Target, the sporulation transcriptional regulator SpoIIID from Bacillota: MNDHIYQRVIDIARYIASTKATVRAAAEKFGVSKSTVHKDVTERLGAVHAGLYAEVQEVLQYNKEVRHLRGGDATRRKYKG

Starting antibody Fv: VH: QVQLQESGPGLVKPSETLSLTCTVSGFSISSANLHWVRQAPGKGLEWLGVILKLGFAYYNTPFTSRLTISVDTSKNQFSLKLSSVTAADTAVYYCARRQEPVLAHWGQGTLVTVSS VL: EIVLTQSPDFQSVTPKEKVTITCRASQSVSSYLHWYQQKPDQSPKLLIKHASTLASGIPSRFSGSGSGTDFTLTINSLEAEDAATYYCQQFYGLPFTFGQGTKLEIK

Predicted starting complex, target first:
Amino acid sequence: MNDHIYQRVIDIARYIASTKATVRAAAEKFGVSKSTVHKDVTERLGAVHAGLYAEVQEVLQYNKEVRHLRGGDATRRKYKG
Amino acid sequence: QVQLQESGPGLVKPSETLSLTCTVSGFSISSANLHWVRQAPGKGLEWLGVILKLGFAYYNTPFTSRLTISVDTSKNQFSLKLSSVTAADTAVYYCARRQEPVLAHWGQGTLVTVSS
Amino acid sequence: EIVLTQSPDFQSVTPKEKVTITCRASQSVSSYLHWYQQKPDQSPKLLIKHASTLASGIPSRFSGSGSGTDFTLTINSLEAEDAATYYCQQFYGLPFTFGQGTKLEIK
Repeated sequence: MNDHIYQRVIDIARYIASTKATVRAAAEKFGVSKSTVHKDVTERLGAVHAGLYAEVQEVLQYNKEVRHLRGGDATRRKYKG
Repeated sequence: QVQLQESGPGLVKPSETLSLTCTVSGFSISSANLHWVRQAPGKGLEWLGVILKLGFAYYNTPFTSRLTISVDTSKNQFSLKLSSVTAADTAVYYCARRQEPVLAHWGQGTLVTVSS
Repeated sequence: EIVLTQSPDFQSVTPKEKVTITCRASQSVSSYLHWYQQKPDQSPKLLIKHASTLASGIPSRFSGSGSGTDFTLTINSLEAEDAATYYCQQFYGLPFTFGQGTKLEIK
């Protein structure tokens, strides 16, 4: 019961680390707000899992860096006929 | 200077609750991640749990049903309560402050004996 | 849970010799492996953090190495005051876990 926040933090972090999901995608997957996901993986995660925190922060940084590269052009080429 | 000091009864009867207090100085207790570790006589170190600066506590799996860690900021203290004790809970109990990523500051420890 | 297994459990050593203690993790902990020294009737004392970073005030005869699953604590030219029990500890993630300890005694 008291471990539900811990378990949510870990589950969200594992999902982001393994799938490279955005904060928005994780929020949809877990049925929580984007601000909750962000707080879980920035403020809470480092205090309970240093290794996974490092992995998730790298994913979040990747997602920021590739956001402008993966804009409409890259997606349109991949999925349009 | 950072200091931590454990206090509480040295003898506890089986089935009762072991209750310890850690009094701290040299830092703001509300800004720290504070841990309990124990060591049975002649044995190794066993991590019990932490109370995080955000107020969330996490307990090692074997203790989740018996252990409570709490903070009293007005007294600069945090505490441990371990219910339903047995002789296996006889140990030296340490409080410790995390200085990321390590337990950098430890109390001197206090022996608690659970007499059968 | 991440299990840390130290080797040896016990070693009797001659002063001024080199001592090597190993710690093996059951899964990768990257570099999040730390070493503590505990003398009889005393609290543990931090020796090394992040596998290889010497803690403040620790003599340079102590060193650490390793990453992933295999870690080593080395004491060059052992001193009598180094008789103690040594623990590795991980914080890759909670729960914190410790190795079972390695006790060093002086011959």

The site is mostly helical, combining target N2, I5 and Y6 with the stretch from K39 to G51. That stretch offers charged E43 and R44, nonpolar A47, V48 and A50, and the loop residue H49. Antibody residues are marked heavy-chain or light-chain, and numbering is sequential along each chain. All structures and effects on binding described here are computed, not measured. Each variant is compared with the parent sequence, the best design up to that point.

## Heavy-chain Y58F

What happens when heavy-chain Y58F removes a hydroxyl from CDR-H2?

Result: Computed binding goes down. The tyrosine rests against target Y6, but the variant cannot be placed reliably on the target, so the contacts offer no explanation.

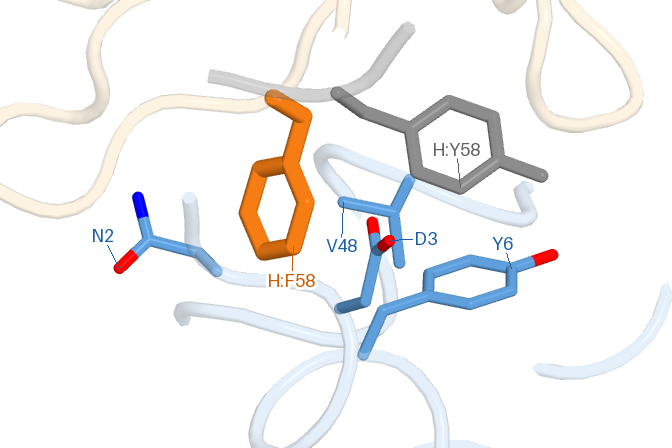
Heavy-chain Y58F, with the old side chain gray, the new one orange, and target N2, D3, Y6 and V48 blue. The close-ups each come from a single predicted structure, whose polar contacts are dashed; the text counts only contacts that most of the models share.

## Heavy-chain L52I and L54N

How does CDR-H2 respond to heavy-chain L52I with L54N?

Result: The pair is predicted to be deleterious. Heavy-chain L52 lies against target A47, while heavy-chain L54 grazes target E43 and R44. With no dependable model of the new complex, neither substitution can be singled out.

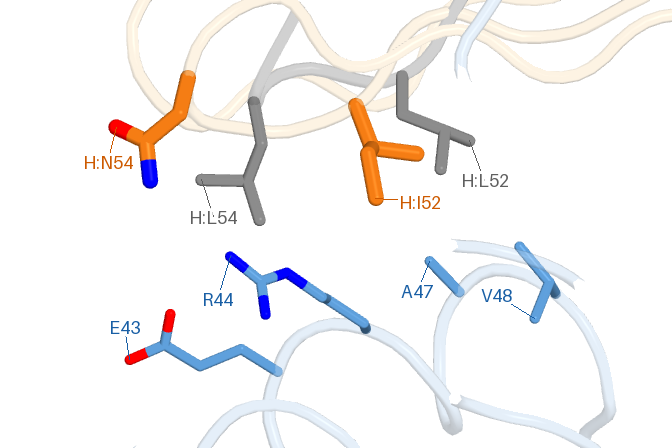
Heavy-chain L52I and L54N beside target E43, R44, A47 and V48.

## Heavy-chain N33P, light-chain Y92N and G93M

What if heavy-chain N33P in CDR-H1 joins light-chain Y92N and G93M in CDR-L3?

Result: Computed binding falls sharply, and the binding geometry is uncertain. In the parent sequence, light-chain Y92 covers target H49 and G51 and hydrogen-bonds to target E55, whereas the other two positions make only faint contact. Losing the ring may be costly, though adding proline or replacing glycine could also distort the loops.

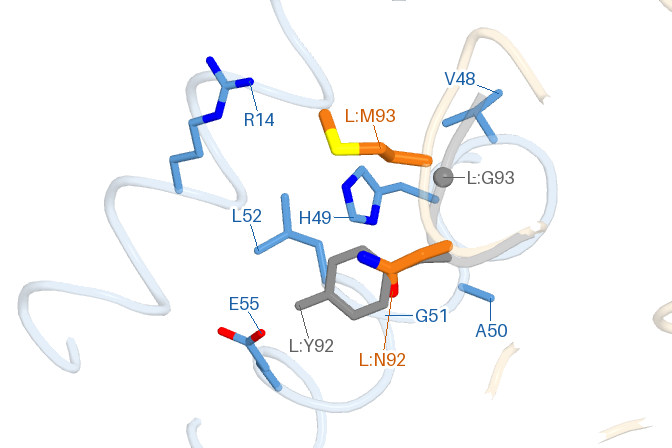
Light-chain Y92N and G93M laid onto the parent sequence's pose, near target V48, H49, G51 and E55.

## Heavy-chain Y58F, light-chain F91M and G93S

How does heavy-chain Y58F fare alongside light-chain F91M and G93S?

Result: The combination is predicted to be neutral, and the parent sequence stays. Heavy-chain F58 meets target N2, Y6 and V48, and light-chain S93 settles against target H49. However, light-chain M91 gives up the old ring's packing on target V48 and A50, and light-chain Y92 loses backbone hydrogen bonds. Gains and losses plausibly cancel.

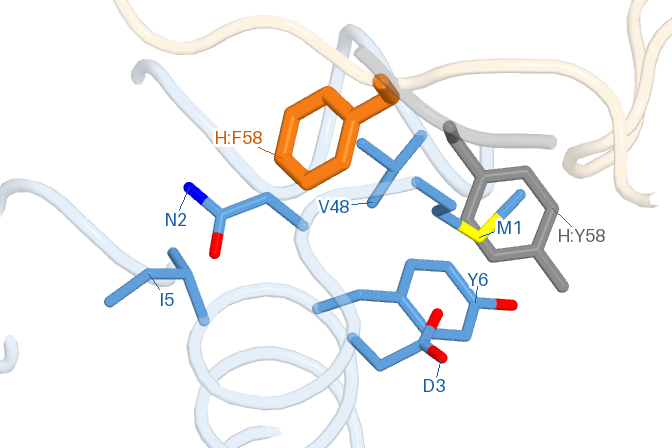
Heavy-chain Y58F among target N2, I5, Y6 and V48.

## Heavy-chain L52I and F56D, light-chain G93E

What comes of heavy-chain L52I together with two acidic substitutions, heavy-chain F56D and light-chain G93E?

Result: This variant is predicted to bind more tightly and becomes the parent sequence. Heavy-chain position 56 trades packing on target I5 for a salt bridge to target R44. Heavy-chain I52 reaches that arginine as well as target A47, and light-chain E93 hydrogen-bonds to target H49. These polar pairings may outweigh the packing lost at light-chain F91, although no substitution is tested alone.

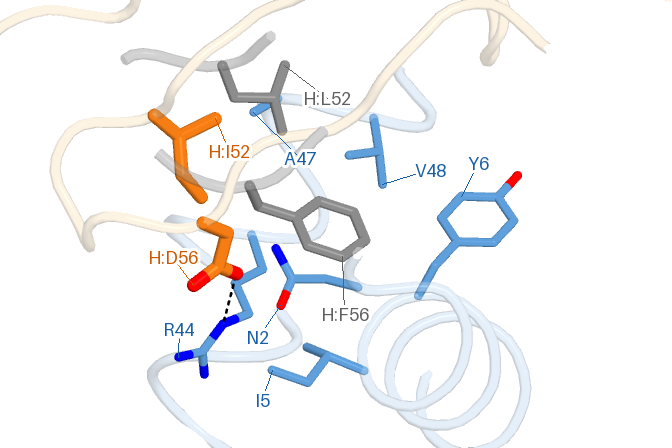
Heavy-chain F56D and L52I with target I5, R44 and A47.

## Heavy-chain N33T

Which way does heavy-chain N33T, a small polar exchange in CDR-H1, move the prediction?

Result: It is predicted to diminish binding. The asparagine brushes target A47, while threonine makes no lasting contact. Heavy-chain D56 also loses its packing against target R44, suggesting an effect on the neighbouring loop.

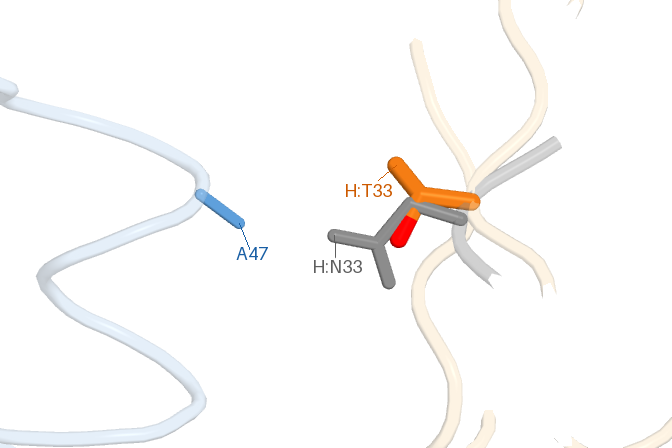
Heavy-chain N33T near target A47.

## Heavy-chain N33V

And what about a nonpolar side chain there, heavy-chain N33V?

Result: Computed binding drops steeply, with no reliable placement of the antibody. The faint contact with target A47 hardly explains this. Valine and threonine both branch close to the backbone, which may fit poorly here, and valine also lacks a polar group.

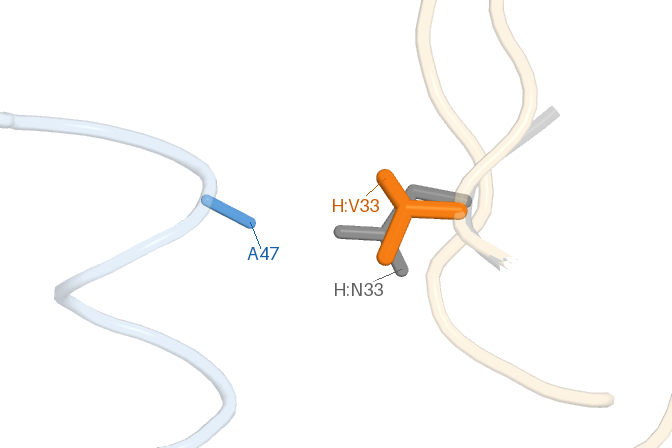
Heavy-chain N33V near target A47.

## Light-chain Y32G

What does light-chain Y32G, which removes a CDR-L1 side chain, do?

Result: The variant is predicted to bind more weakly. Tyrosine lies against target A50, and glycine has nothing to reach it with. The ring probably helps bury that small nonpolar residue.

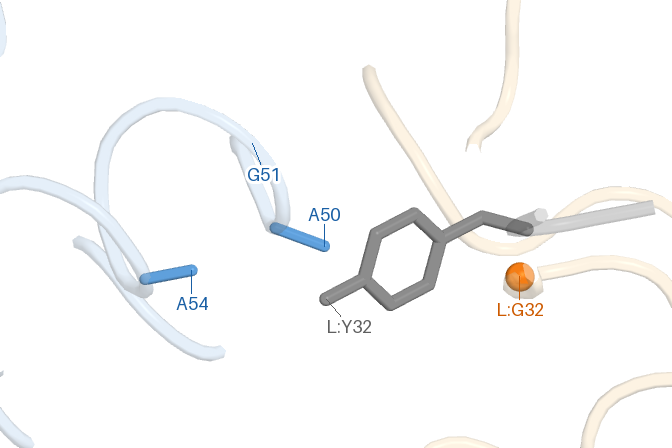
Light-chain Y32G opposite target A50, G51 and A54.

## Heavy-chain L54F

How does heavy-chain L54F, a larger hydrophobic residue in CDR-H2, perform?

Result: Computed binding goes down. Leucine packs against target E43 and R44, whereas phenylalanine shifts to target K39 and E43. Heavy-chain D56 loses packing on target R44, and heavy-chain R98 loses its hydrogen bond to target A47, so the ring may unsettle the surrounding fit.

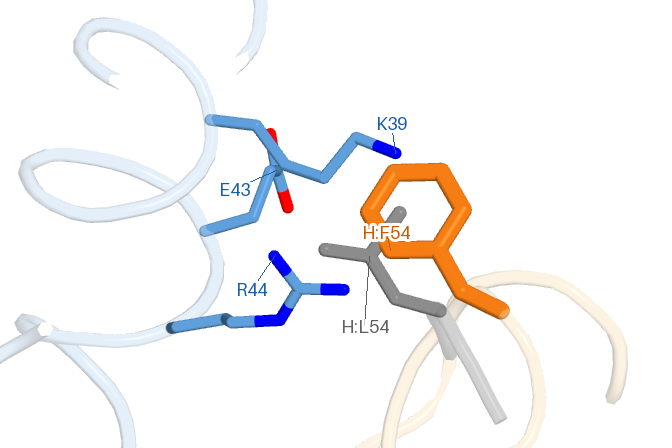
Heavy-chain L54F with target K39, E43 and R44.

## Heavy-chain S30K and Y58F

What follows from pairing heavy-chain S30K in CDR-H1 with heavy-chain Y58F?

Result: Computed binding goes up, and both substitutions enter the parent sequence. Heavy-chain F58 keeps the tyrosine's contacts with target N2, Y6 and V48 and adds I5, a largely nonpolar patch that may suit a ring without a hydroxyl. Heavy-chain position 30 has no stable contact before or after, but an indirect contribution remains possible. Since heavy-chain Y58F alone is predicted to weaken the starting design, context evidently matters.

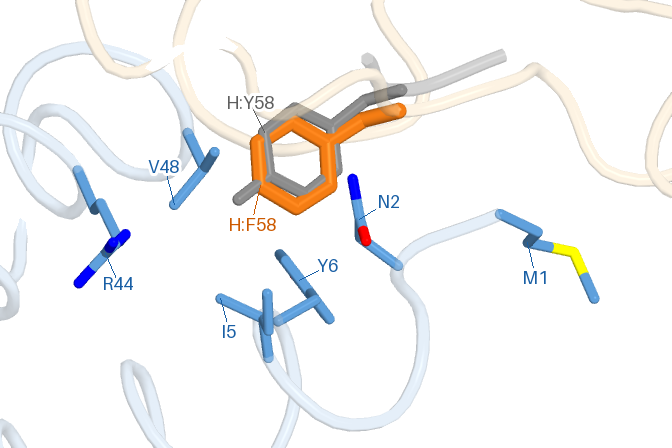
Heavy-chain Y58F with target N2, I5, Y6, R44 and V48.

## Heavy-chain E100W, light-chain E93L

What if two glutamates turn hydrophobic, through heavy-chain E100W in CDR-H3 and light-chain E93L?

Result: The change is predicted to be strongly deleterious. Light-chain L93 still touches target H49 but cannot hydrogen-bond to its ring. Heavy-chain W100, like the glutamate, only skims target G46. The lost bond and the unused bulk could both contribute.

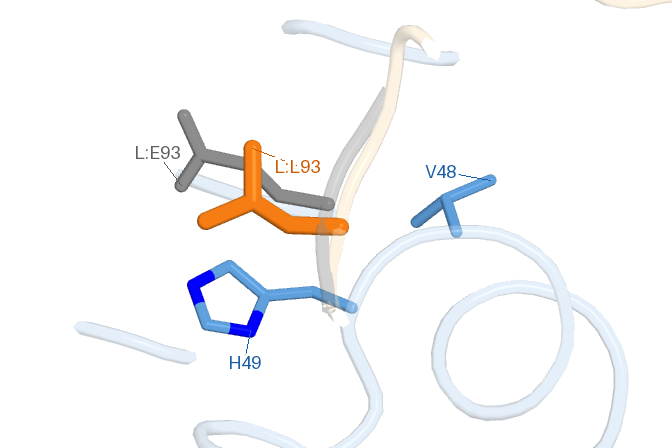
Light-chain E93L beside target V48 and H49.

## Heavy-chain N33I, D56N and R98K

How do heavy-chain N33I, D56N and R98K, one in each CDR, act together?

Result: They are predicted to diminish binding greatly. Heavy-chain N56 reduces the salt bridge with target R44 to a hydrogen bond, and heavy-chain K98 bonds to the target backbone at G46 instead of A47. Heavy-chain I33, another branched residue at that position, loses touch with the target. The missing charge pair is one plausible cause among several.

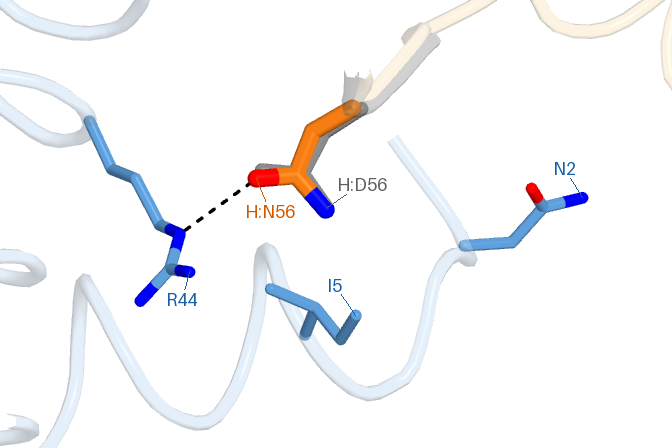
Heavy-chain D56N with target N2, I5 and R44.

## Heavy-chain I52Q, light-chain Y92Q

What is the effect of two glutamines, heavy-chain I52Q and light-chain Y92Q?

Result: Predicted binding is far weaker, and no trustworthy complex emerges. The isoleucine leans on target R44 and the tyrosine on target H49 and G51. Flexible, polar glutamine may replace either packing surface poorly.

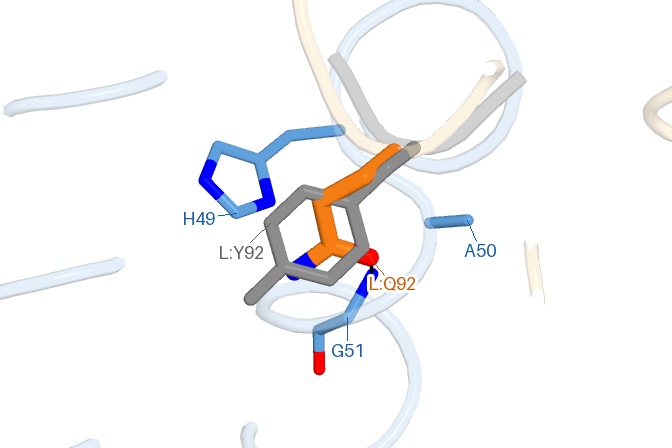
Light-chain Y92Q near target H49, A50 and G51.

## Heavy-chain F58V, light-chain Y92W

What if one aromatic residue shrinks and another grows, with heavy-chain F58V and light-chain Y92W?

Result: Computed binding goes down a long way. Valine may be too short to span target N2, I5, Y6 and V48, and tryptophan may crowd target H49 and G51. Both ideas are tentative because the variant's placement is unresolved.

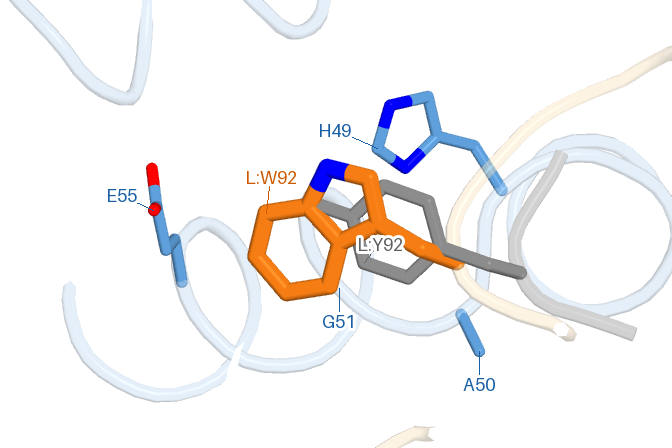
Light-chain Y92W near target H49, A50, G51 and E55.

## Heavy-chain K53R and A57Y

Where do heavy-chain K53R and A57Y in CDR-H2 lead?

Result: The variant is predicted to bind more weakly. Arginine keeps the lysine's salt bridge to target E43 but loses its packing there. Tyrosine retains a backbone hydrogen bond to target N2 and adds packing against it. This mixed exchange does not clearly explain the decline.

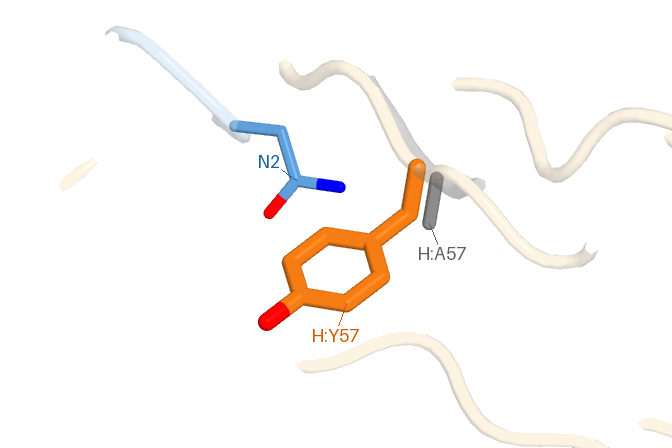
Heavy-chain A57Y beside target N2.

## Light-chain Y32R, E93L and L94R

How does the interface take light-chain Y32R, E93L and L94R?

Result: A large loss of binding is predicted, without a credible bound structure. Arginines replace residues that pack against target A50, Y6 and V48, and leucine removes the hydrogen-bond partner of target H49. Charge is probably a poor match for those largely nonpolar surfaces.

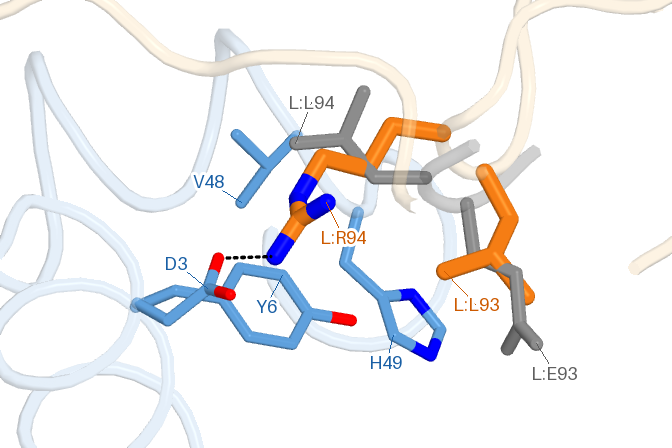
Light-chain L94R and E93L with target D3, Y6, V48 and H49.

## Heavy-chain F58Y, R98L and E100L

What happens when heavy-chain F58Y restores the hydroxyl while heavy-chain R98L and E100L remove CDR-H3 charges?

Result: Computed binding declines. Heavy-chain Y58 picks up target D3 but leaves N2 and I5, and heavy-chain L98 cannot make the arginine's hydrogen bond to target A47. Heavy-chain position 100 stays marginal, while heavy-chain K53 loses its salt bridge to target E43. The cost may be spread across these losses.

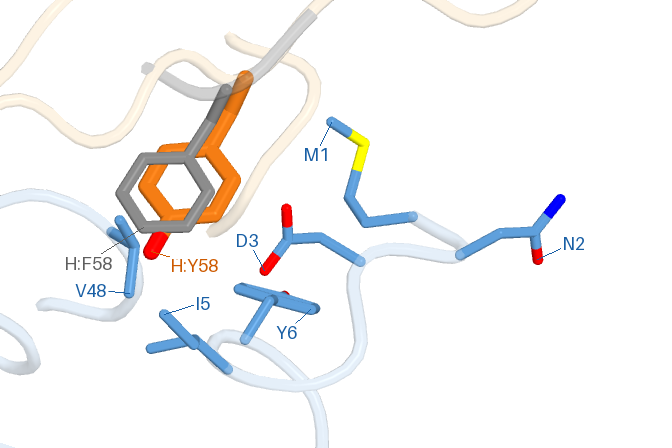
Heavy-chain F58Y among target N2, D3, I5, Y6 and V48.

## Light-chain L94I

What does light-chain L94I, an exchange of isomers in CDR-L3, do?

Result: It is predicted to boost binding and is kept. Isoleucine preserves the packing on target Y6 and V48 and the backbone hydrogen bond with the latter. Elsewhere, heavy-chain R98 gains a hydrogen bond to the backbone of target G46. A subtle improvement in fit is plausible, though the local contacts do not show it.

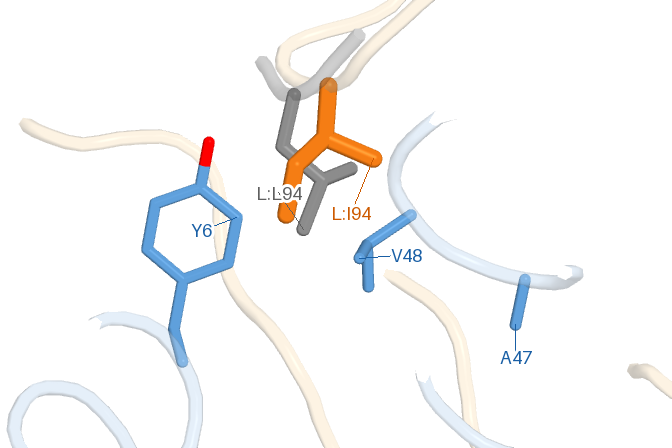
Light-chain L94I against target Y6, A47 and V48.

## What the target wants

The best design overall: VH: QVQLQESGPGLVKPSETLSLTCTVSGFSIKSANLHWVRQAPGKGLEWLGVIIKLGDAFYNTPFTSRLTISVDTSKNQFSLKLSSVTAADTAVYYCARRQEPVLAHWGQGTLVTVSS VL: EIVLTQSPDFQSVTPKEKVTITCRASQSVSSYLHWYQQKPDQSPKLLIKHASTLASGIPSRFSGSGSGTDFTLTINSLEAEDAATYYCQQFYEIPFTFGQGTKLEIK

It carries heavy-chain S30K, L52I, F56D and Y58F with light-chain G93E and L94I. Its interface is modelled with confidence, and it is predicted to bind far more tightly than the start.

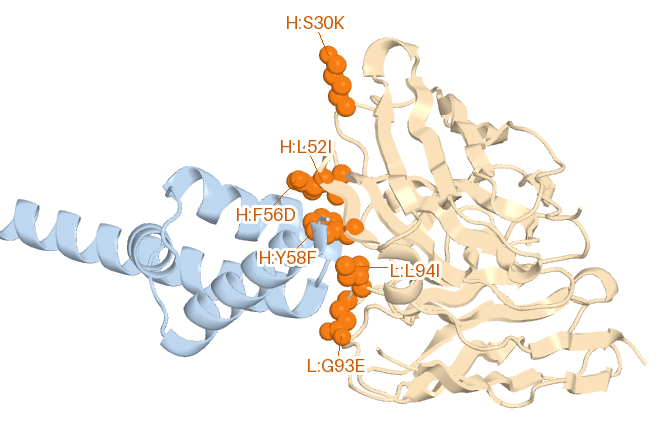
The final complex, with the target pale blue, the antibody pale orange and side chains that differ from the start as orange spheres.

The predictions favor complementary charges in CDR-H2: heavy-chain D56 for target R44 and heavy-chain K53 for target E43, with aliphatic heavy-chain I52 and L54 packing alongside. For target Y6 and V48, they favor hydrophobic partners, namely light-chain I94 and, in this background, heavy-chain F58.

Around target H49, A50 and G51, the preferred design keeps tyrosines at light-chain positions 32 and 92 and a hydrogen-bonding glutamate at light-chain position 93. Heavy-chain R98 supplies a long hydrogen-bond donor for the target backbone.

Single substitutions argue against threonine or valine at heavy-chain position 33, phenylalanine at heavy-chain position 54, and glycine at light-chain position 32. Combined substitutions, where blame is less certain, argue against replacing light-chain Y92, removing the charge of heavy-chain D56 or light-chain E93, and placing arginine against the target's nonpolar surfaces.